# Side-chain swaps in an antibody Fv against a BrnT family toxin

The target is a bacterial BrnT family toxin: MPLYFFHWTEDIIEHLTLNGVSPDDFETVVMDEASEVTTSRSTGRPVRIGFTDDGRLLLCVFDWIDDQETEIEPRTAYEIHA

The starting Fv, numbered sequentially along each chain, is: VH: QVQLQESGPGLVKPSETLSLTCTVSGFSIYYSTFHWVRQAPGKGLEWLGVIYSTGRAYYNTPFTSRLTISVDTSKNQFSLKLSSVTAADTAVYYCARDRSASDIHWGQGTLVTVSS VL: EIVLTQSPDFQSVTPKEKVTITCRASQSVNNYLHWYQQKPDQSPKLLIKHASTLLSGIPSRFSGSGSGTDFTLTINSLEAEDAATYYCQQINSNPLTFGQGTKLEIK

Here is the predicted structure of the unmutated complex.
């Protein structure tokens, strides 16, 4: 798993903050090799599901910006419950 | 144009802490990753670690107990602290900024000598 | 840790000849491999990203190929200014690693 680059914008940071998710939470989950790799059923976007450092289970949604899949544009994230 | 400049003491005594700062100019530090790489005299390049602008850091395995990388986005700076140094830590230390599909930019490097 | 082994360690080369440098990874790095050039007393300079993408401003005599574990840097017509040490770097997984380097000298 390569080191990803995250393209944060103010609008996306604000959106995630309303969901209680910081950029560090998002990056932690996406960079964690133990996170589940899947896709959104409704949009086909890449999804990662995993734990933050404080034990919350997050669903993280993003777009690939580049053909080599190293650059990520975060879209949304929220806590989910098993 | 992006410019990076390493700064810090050129001489450090054994068992003390090596401390370096990299100042980034020309562009905002946001949306970048920042690397420290070193090169012992006559040797190859050795990756030490990376920090994201959010403060998340990842370290090379031999350095996880001794190395701290930090970022101060308000000053456009990121820093390295390497504790308990020995002569084996004598090297030129480079900072680098990597921005996705953009070119990577390197500082000019600074020699740190560990000696009594 | 992914070990990158370059070959050769050193090569003395006649101008205008073709030069080939190899980099072998201990496990697959897909296309996540970079090539750097470093001249004495200078910072490393990125030549090629993602195995084969030539960076802007790099002469077209440089090219990269390969994927997985076997990679090649080629200089099609060596010029005197190409005397340097060349490093491959994998960015596929932490920790990032460099090859040991290949030093090119002009005969």
């Amino acid at each position: 798993m390569p080191l990803y680059f995250f393209h944060w914008t103010e609008d996306i940071i604000e959106h995630l903050t309303l969901n209680g998710v910081s950029p560090d939470d998002f990056e932690t989950v996406v960079m964690d090799e133990a996170s589940e790799v899947t896709t959104s059923r409704s949009t086909g976007r890449p999804v990662r599901i995993g734990f933050t450092d404080d034990g919350r289970l997050l669903l993280c949604v993003f777009d690939w910006i580049d053909d080599q899949e190293t650059e990520i544009e975060p879209r949304t994230a929220y806590e989910i419950h098993a | 144009q992006v410019q990076l400049q390493e700064s810090g003491p050129g001489l450090v005594k054994p068992s003390e802490t090596l401390s370096l700062t990299c100042t980034v100019s020309g562009f905002s530090i946001y949306y970048s990753t920042f690397h420290w790489v070193r090169q012992a005299p006559g040797k190859g390049l050795e990756w030490l670690g990376v920090i994201y602008s959010t403060g998340r850091a990842y370290y090379n395995t031999p350095f996880t107990s001794r190395l701290t990388i930090s970022v101060d986005t308000s000053k456009n700076q990121f820093s390295l602290k390497l504790s308990s140094v020995t002569a084996a830590d004598t090297a030129v230390y480079y900072c680098a900024r990597d921005r996705s599909a953009s070119d990577i930019h390197w500082g000019q490097g600074t020699l740190v000598t560990v000696s009594s | 840790e992914i070990v990158l082994t370059q070959s050769p360690d050193f090569q003395s080369v006649t101008p205008k000849e073709k030069v080939t440098i190899t980099c072998r990874a201990s496990q697959s790095v897909n296309n996540y491999l970079h090539w750097y050039q470093q001249k004495p007393d200078q910072s490393p300079k990125l030549l090629i990203k993602h195995a084969s993408t030539l960076l802007s401003g790099i002469p077209s005599r440089f090219s990269g190929s390969g994927s997985g574990t076997d990679f090649t840097l080629t200089i099609n017509s060596l010029e005197a200014e190409d005397a340097a040490t060349y490093y491959c770097q994998q960015i596929n997984s932490n920790p990032l690693t460099f090859g040991q380097g290949t030093k090119l000298e002009i005969k």

Every structure and binding outcome described here is a computational prediction, and none comes from an experiment.

## The antibody loops and the target's N-terminal segment

The first trial, VH Y58I + VH D98L, ranks far lower than the starting design. Beforehand, VH Tyr58 grazes target Met31 and VH Asp98 rests against target Phe5. Afterwards, the Fv has no reliable placement, so new contacts cannot be read and the loss cannot be assigned to either swap. Both are discarded.

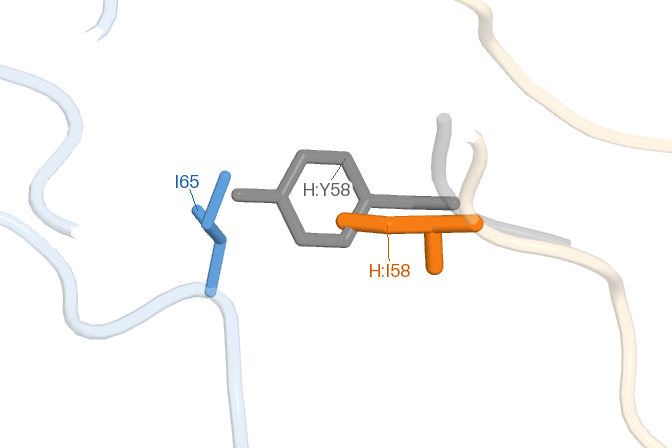
VH Y58I near target Ile65, with the old binder overlaid on the new pose, the old side chain gray, the new one orange and the target blue. In every panel, a dashed line is a polar contact in that particular model; the text goes by what most predictions agree on, which may be fewer bonds.

VH Y31S + VH T33V + VH A57T is predicted to boost binding and becomes the best design so far. VH Tyr31 lay against target Trp8, whereas serine touches His7 and hydrogen-bonds to the Trp8 backbone. VH Val33 meets target Phe5 where threonine had no steady contact, and VH position 57 has no steady partner in either form.

Elsewhere, VH Thr54 reaches target Pro23, VH Arg56 reaches target Met31, and VL Ile91 forms a backbone hydrogen bond with target Leu3. VH Ser100 leaves Phe5, and VL Leu96 leaves Leu3. The small serine may let its loop approach the target backbone, although no single swap can be credited.

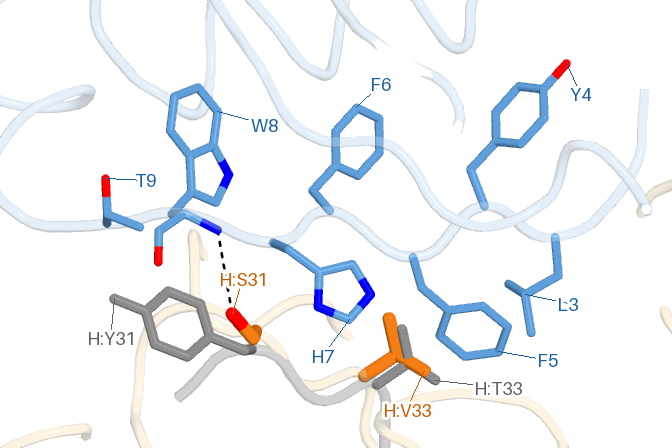
VH Y31S + VH T33V beside target residues Leu3 through Thr9.

The predicted effect of VH D98L + VL Y32N + VL I91T is strongly negative, and none is kept. VL Tyr32 had lain against target Pro2 and Thr70 and hydrogen-bonded to the Gln68 backbone, a span asparagine is probably too short to cover. However, the residues touching target Phe5 and Leu3 change too, and no dependable pose remains to separate the effects.

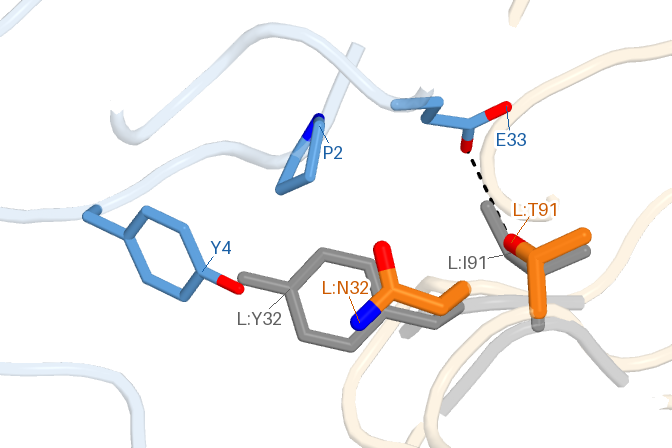
VL Y32N + VL I91T in an overlay with target Pro2, Tyr4 and Glu33.

VH S31D + VH Y58E + VL N31Y is far inferior by the score and is set aside. The replaced residues contacted target His7 and Trp8, Met31, and Gln68, respectively, and the variant's position is uncertain. Two added carboxylates may be unwelcome on this acidic target, and glutamate is a poor substitute for a ring against methionine.

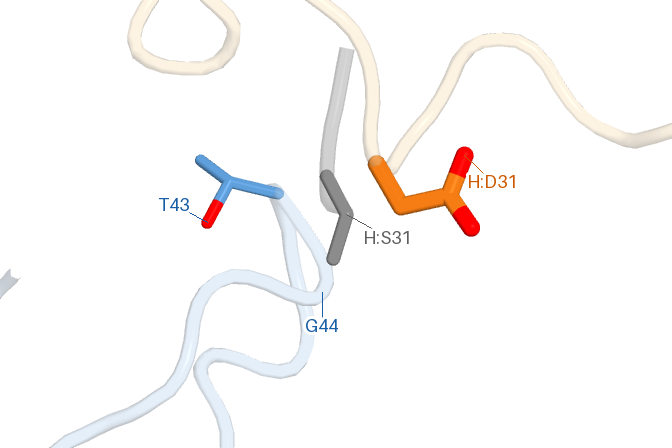
VH S31D in an overlay with target Thr43 and Gly44.

## CDR-H2 and the target helix

VH R56I ranks far higher and is carried forward. Arginine formed salt bridges with target Asp24 and Asp53, hydrogen-bonded to Thr28, and leaned on Thr28 and Met31. Isoleucine gives up the polar bonds and sits against Glu27, Thr28 and Met31 on the helix. Because this swap stands alone, the gain is its own. A plausible reading is that exposed salt bridges barely repay the cost of desolvating and ordering a long side chain, while a compact hydrophobic residue covers the helix face cheaply.

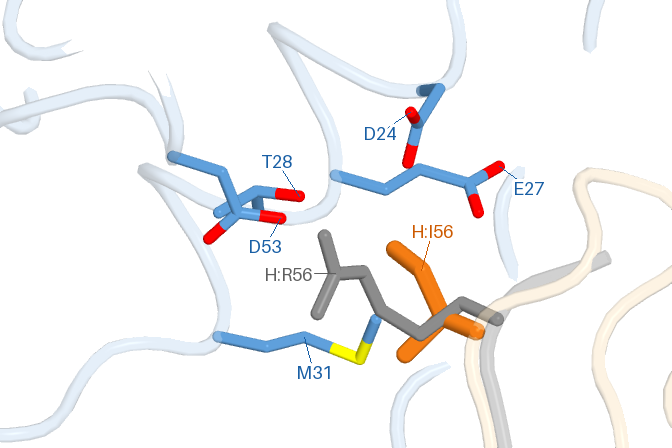
VH R56I with target Asp24, Glu27, Thr28, Met31 and Asp53.

## CDR-H3 and target Phe5

VH D98P + VH R99K is predicted to diminish binding sharply and is dropped. VH Asp98 had touched target Phe5, while VH Arg99 only brushed Phe5, His7 and Glu71. No trustworthy complex emerges. Proline may distort the loop by restricting its backbone, though lysine could also contribute.

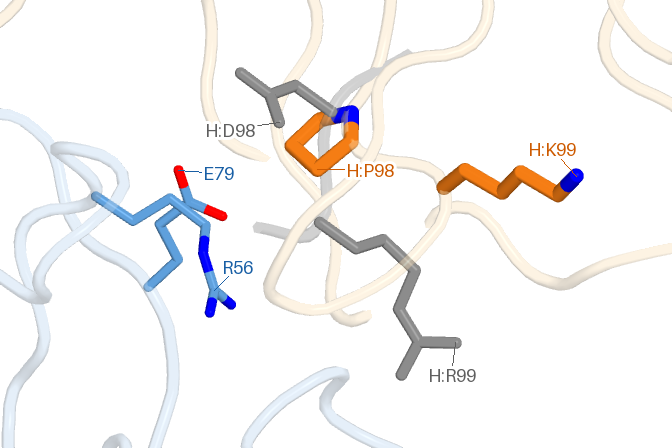
VH D98P + VH R99K in an overlay with target Arg56 and Glu79.

VH D98I alone ranks far lower, leaving the best design so far unchanged. Isoleucine might seem a better partner than aspartate for target Phe5, yet the Fv loses its defined pose. The contacts do not explain this result.

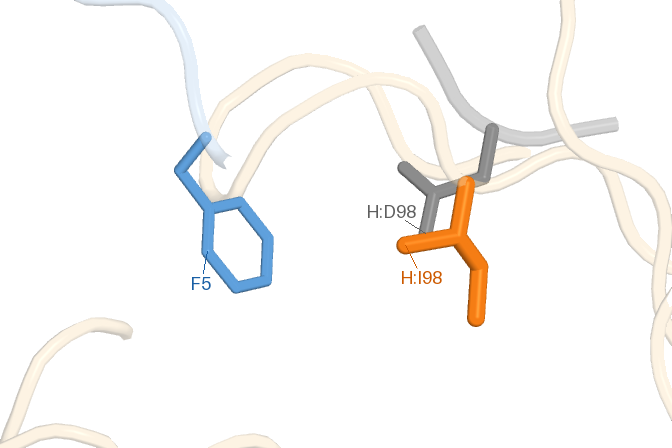
VH D98I in an overlay with target Phe5.

For VH V33T + VH D98I + VH A101L, the predicted effect is positive, and all three are retained. VH Thr33 and Ile98 keep their predecessors' contact with target Phe5, and VH Leu101 presses on the ring that alanine scarcely reached. VL Leu96 also regains target Leu3. The isoleucine that fared poorly alone is thus accommodated with different neighbours. Leucine may complete a hydrophobic pocket around Phe5, or threonine may suit isoleucine better than valine does.

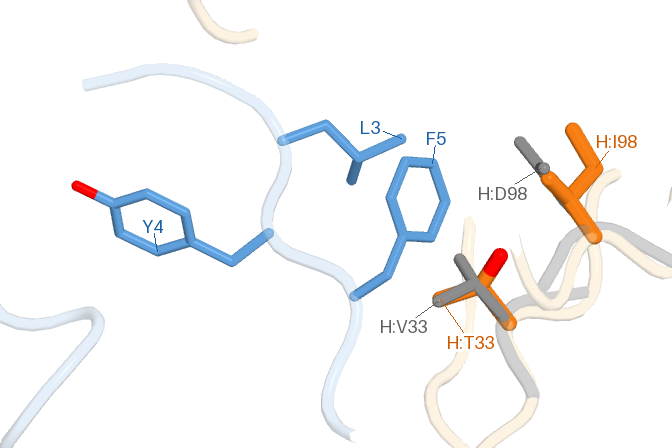
VH V33T + VH D98I with target Leu3, Tyr4 and Phe5.

## Around the target's N-terminus and Gln68 loop

VH I98L + VL N31T + VL Y32N is markedly inferior by the score and is not adopted. VH Ile98 had contacted target Phe5, VL Asn31 had skimmed target Gln68, and VL Tyr32 had bridged target Pro2, Gln68 and Thr70. The new complex is too uncertain to interpret, so either the missing ring or the altered branching beside Phe5 could be responsible.

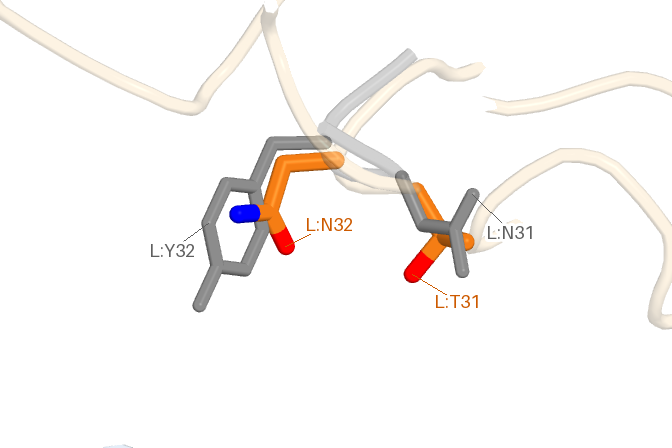
VL Y32N + VL N31T in an overlay, with no target residue close enough to draw.

VH T33V + VL Y32N + VL I91T ranks far below the best design so far, which stands. The old residues engaged target Phe5, the patch around Pro2 and Gln68, and Leu3, respectively, and no credible arrangement replaces those contacts. The recurrence of VL Y32N casts suspicion on it without isolating it.

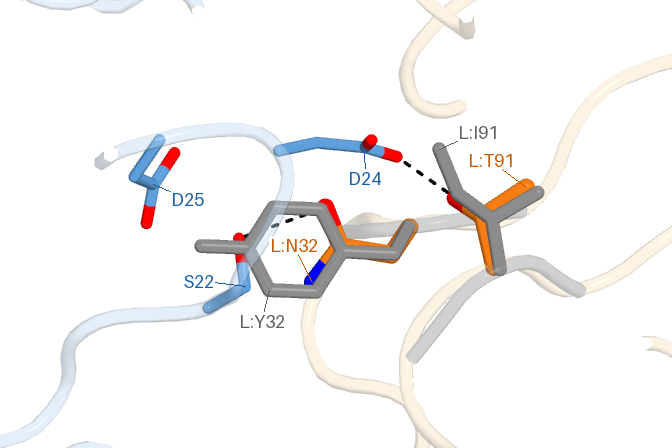
VL Y32N + VL I91T in an overlay with target Ser22, Asp24 and Asp25.

VH Y52A has a large negative predicted effect, so tyrosine stays. VH Tyr52 contacted target Leu3, Phe6 and Met31 and hydrogen-bonded to the Tyr4 backbone. With alanine, the Fv cannot be placed reliably, probably because a methyl group cannot fill the space between the target's N-terminal segment and its helix.

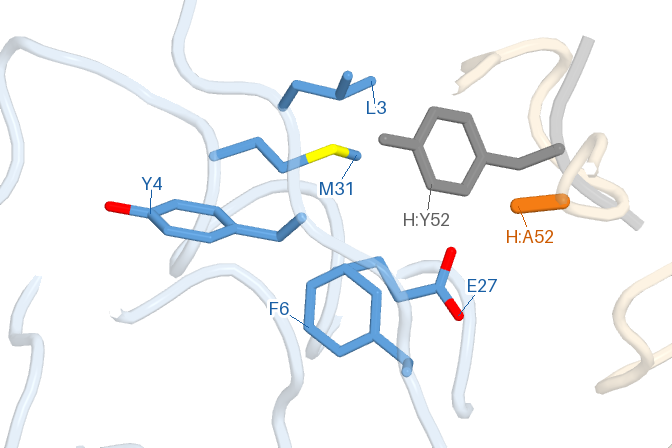
VH Y52A with target Leu3, Tyr4, Phe6, Glu27 and Met31.

VH S32D + VL I91T is superior by the score and becomes the best design so far. Neither residue at VH position 32 touches the target steadily, and VL Thr91 preserves both the packing and the backbone hydrogen bond with target Leu3. The differences lie elsewhere: VH Tyr30 now meets target Trp8, Ile13 and Pro23, while VH Tyr52 loses Leu3. Aspartate may reposition CDR-H1, but the two swaps are not tested separately. The tolerance of threonine here suggests that VL I91T was not the main cause of the earlier losses.

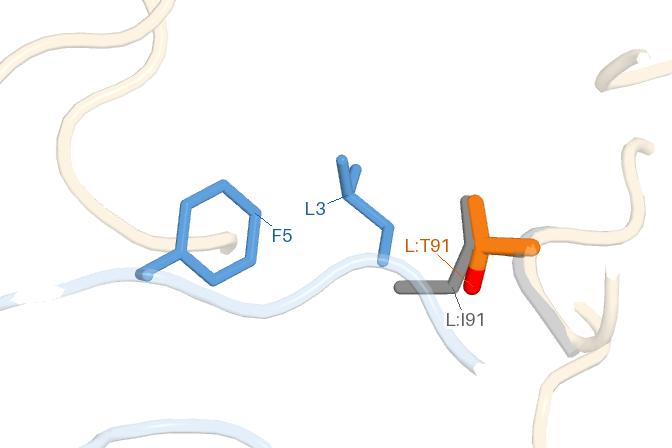
VL I91T with target Leu3 and Phe5.

## The flanks of the interface

VH Y30M + VL Y32N is predicted to diminish binding greatly and is rejected. It removes the VH ring lying on target Trp8, Ile13 and Pro23 together with the VL ring lying on target Pro2, Gln68 and Thr70. The pose becomes indeterminate, as might be expected when both chains lose an aromatic contact, although methionine's own effect is unknown.

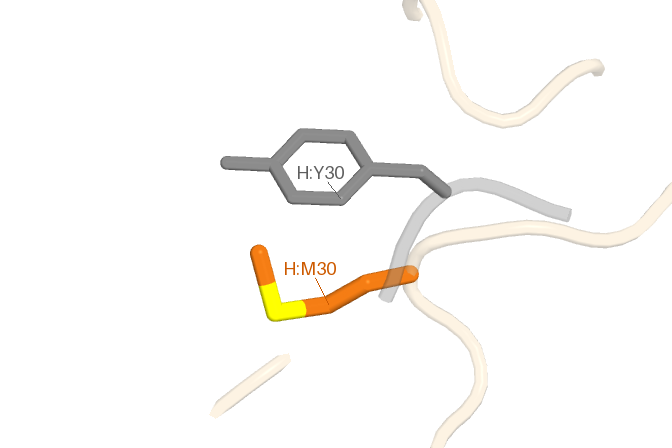
VH Y30M in an overlay, with no target residue close enough to draw.

VH T54D + VH Y58W + VL N92R ranks much lower and is left behind, with no settled pose. VH Thr54 had nestled against target Pro23, Asp24 and Glu27, hydrogen-bonding to the last, so aspartate there would probably be repelled. Tryptophan may also crowd target Met31, which VH Tyr58 touched. VL Asn92 had only glancing contact with target Met1 and Pro2.

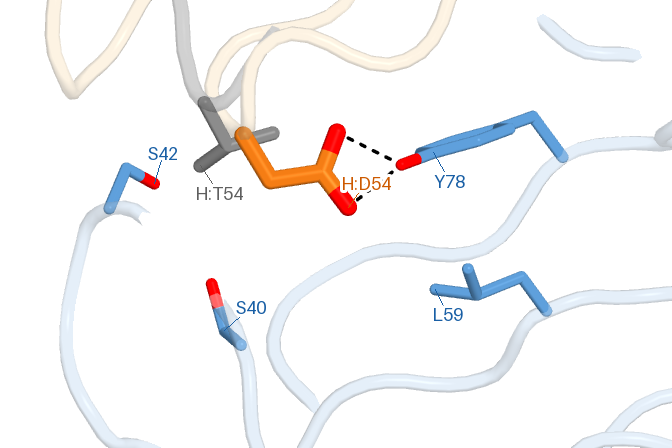
VH T54D in an overlay with target Ser40, Ser42, Leu59 and Tyr78.

The predicted effect of VH S100Y is strongly negative, and serine is kept. Serine touched target Glu71, and tyrosine holds that contact while adding His7. These contacts do not account for the loss, but they show that touching more of the target need not improve a design.

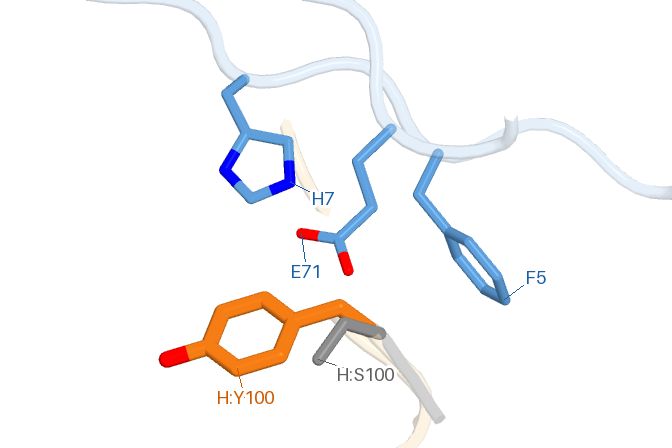
VH S100Y with target Phe5, His7 and Glu71.

## The interface as a whole

The best design overall ranks far higher than the start. It carries Y31S + S32D + R56I + A57T + D98I + A101L in VH and I91T in VL: VH: QVQLQESGPGLVKPSETLSLTCTVSGFSIYSDTFHWVRQAPGKGLEWLGVIYSTGITYYNTPFTSRLTISVDTSKNQFSLKLSSVTAADTAVYYCARIRSLSDIHWGQGTLVTVSS VL: EIVLTQSPDFQSVTPKEKVTITCRASQSVNNYLHWYQQKPDQSPKLLIKHASTLLSGIPSRFSGSGSGTDFTLTINSLEAEDAATYYCQQTNSNPLTFGQGTKLEIK

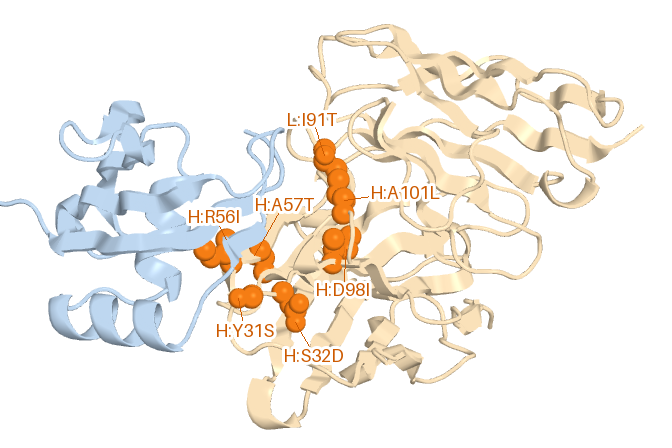
The final complex, with the target pale blue, the binder pale orange and side chains that differ from the start as orange spheres.

The predictions favor a binder that encloses the hydrophobic side chains of the target's N-terminal segment and hydrogen-bonds to its backbone. VH Thr33, Ile98 and Leu101 surround target Phe5 and are best treated as a set, while VH His35, VL Thr91 and VL Leu96 meet target Leu3. Backbone bonds come from the small VH Ser31, the aromatic VH Tyr52 and the main chain of VL Thr91.

Along the target helix, they favor compact, uncharged residues, with threonine at VH 54 and especially isoleucine at VH 56. They also favor keeping the tyrosines at VH 30, VH 58 and VL 32, although that evidence comes from combined swaps.

The clearest things to avoid are alanine at VH 52, tyrosine at VH 100, and isoleucine at VH 98 without its accompanying swaps. Less directly, the predictions argue against asparagine at VL 32, leucine or proline at VH 98, and acidic residues at the target-facing VH positions 31, 54 and 58.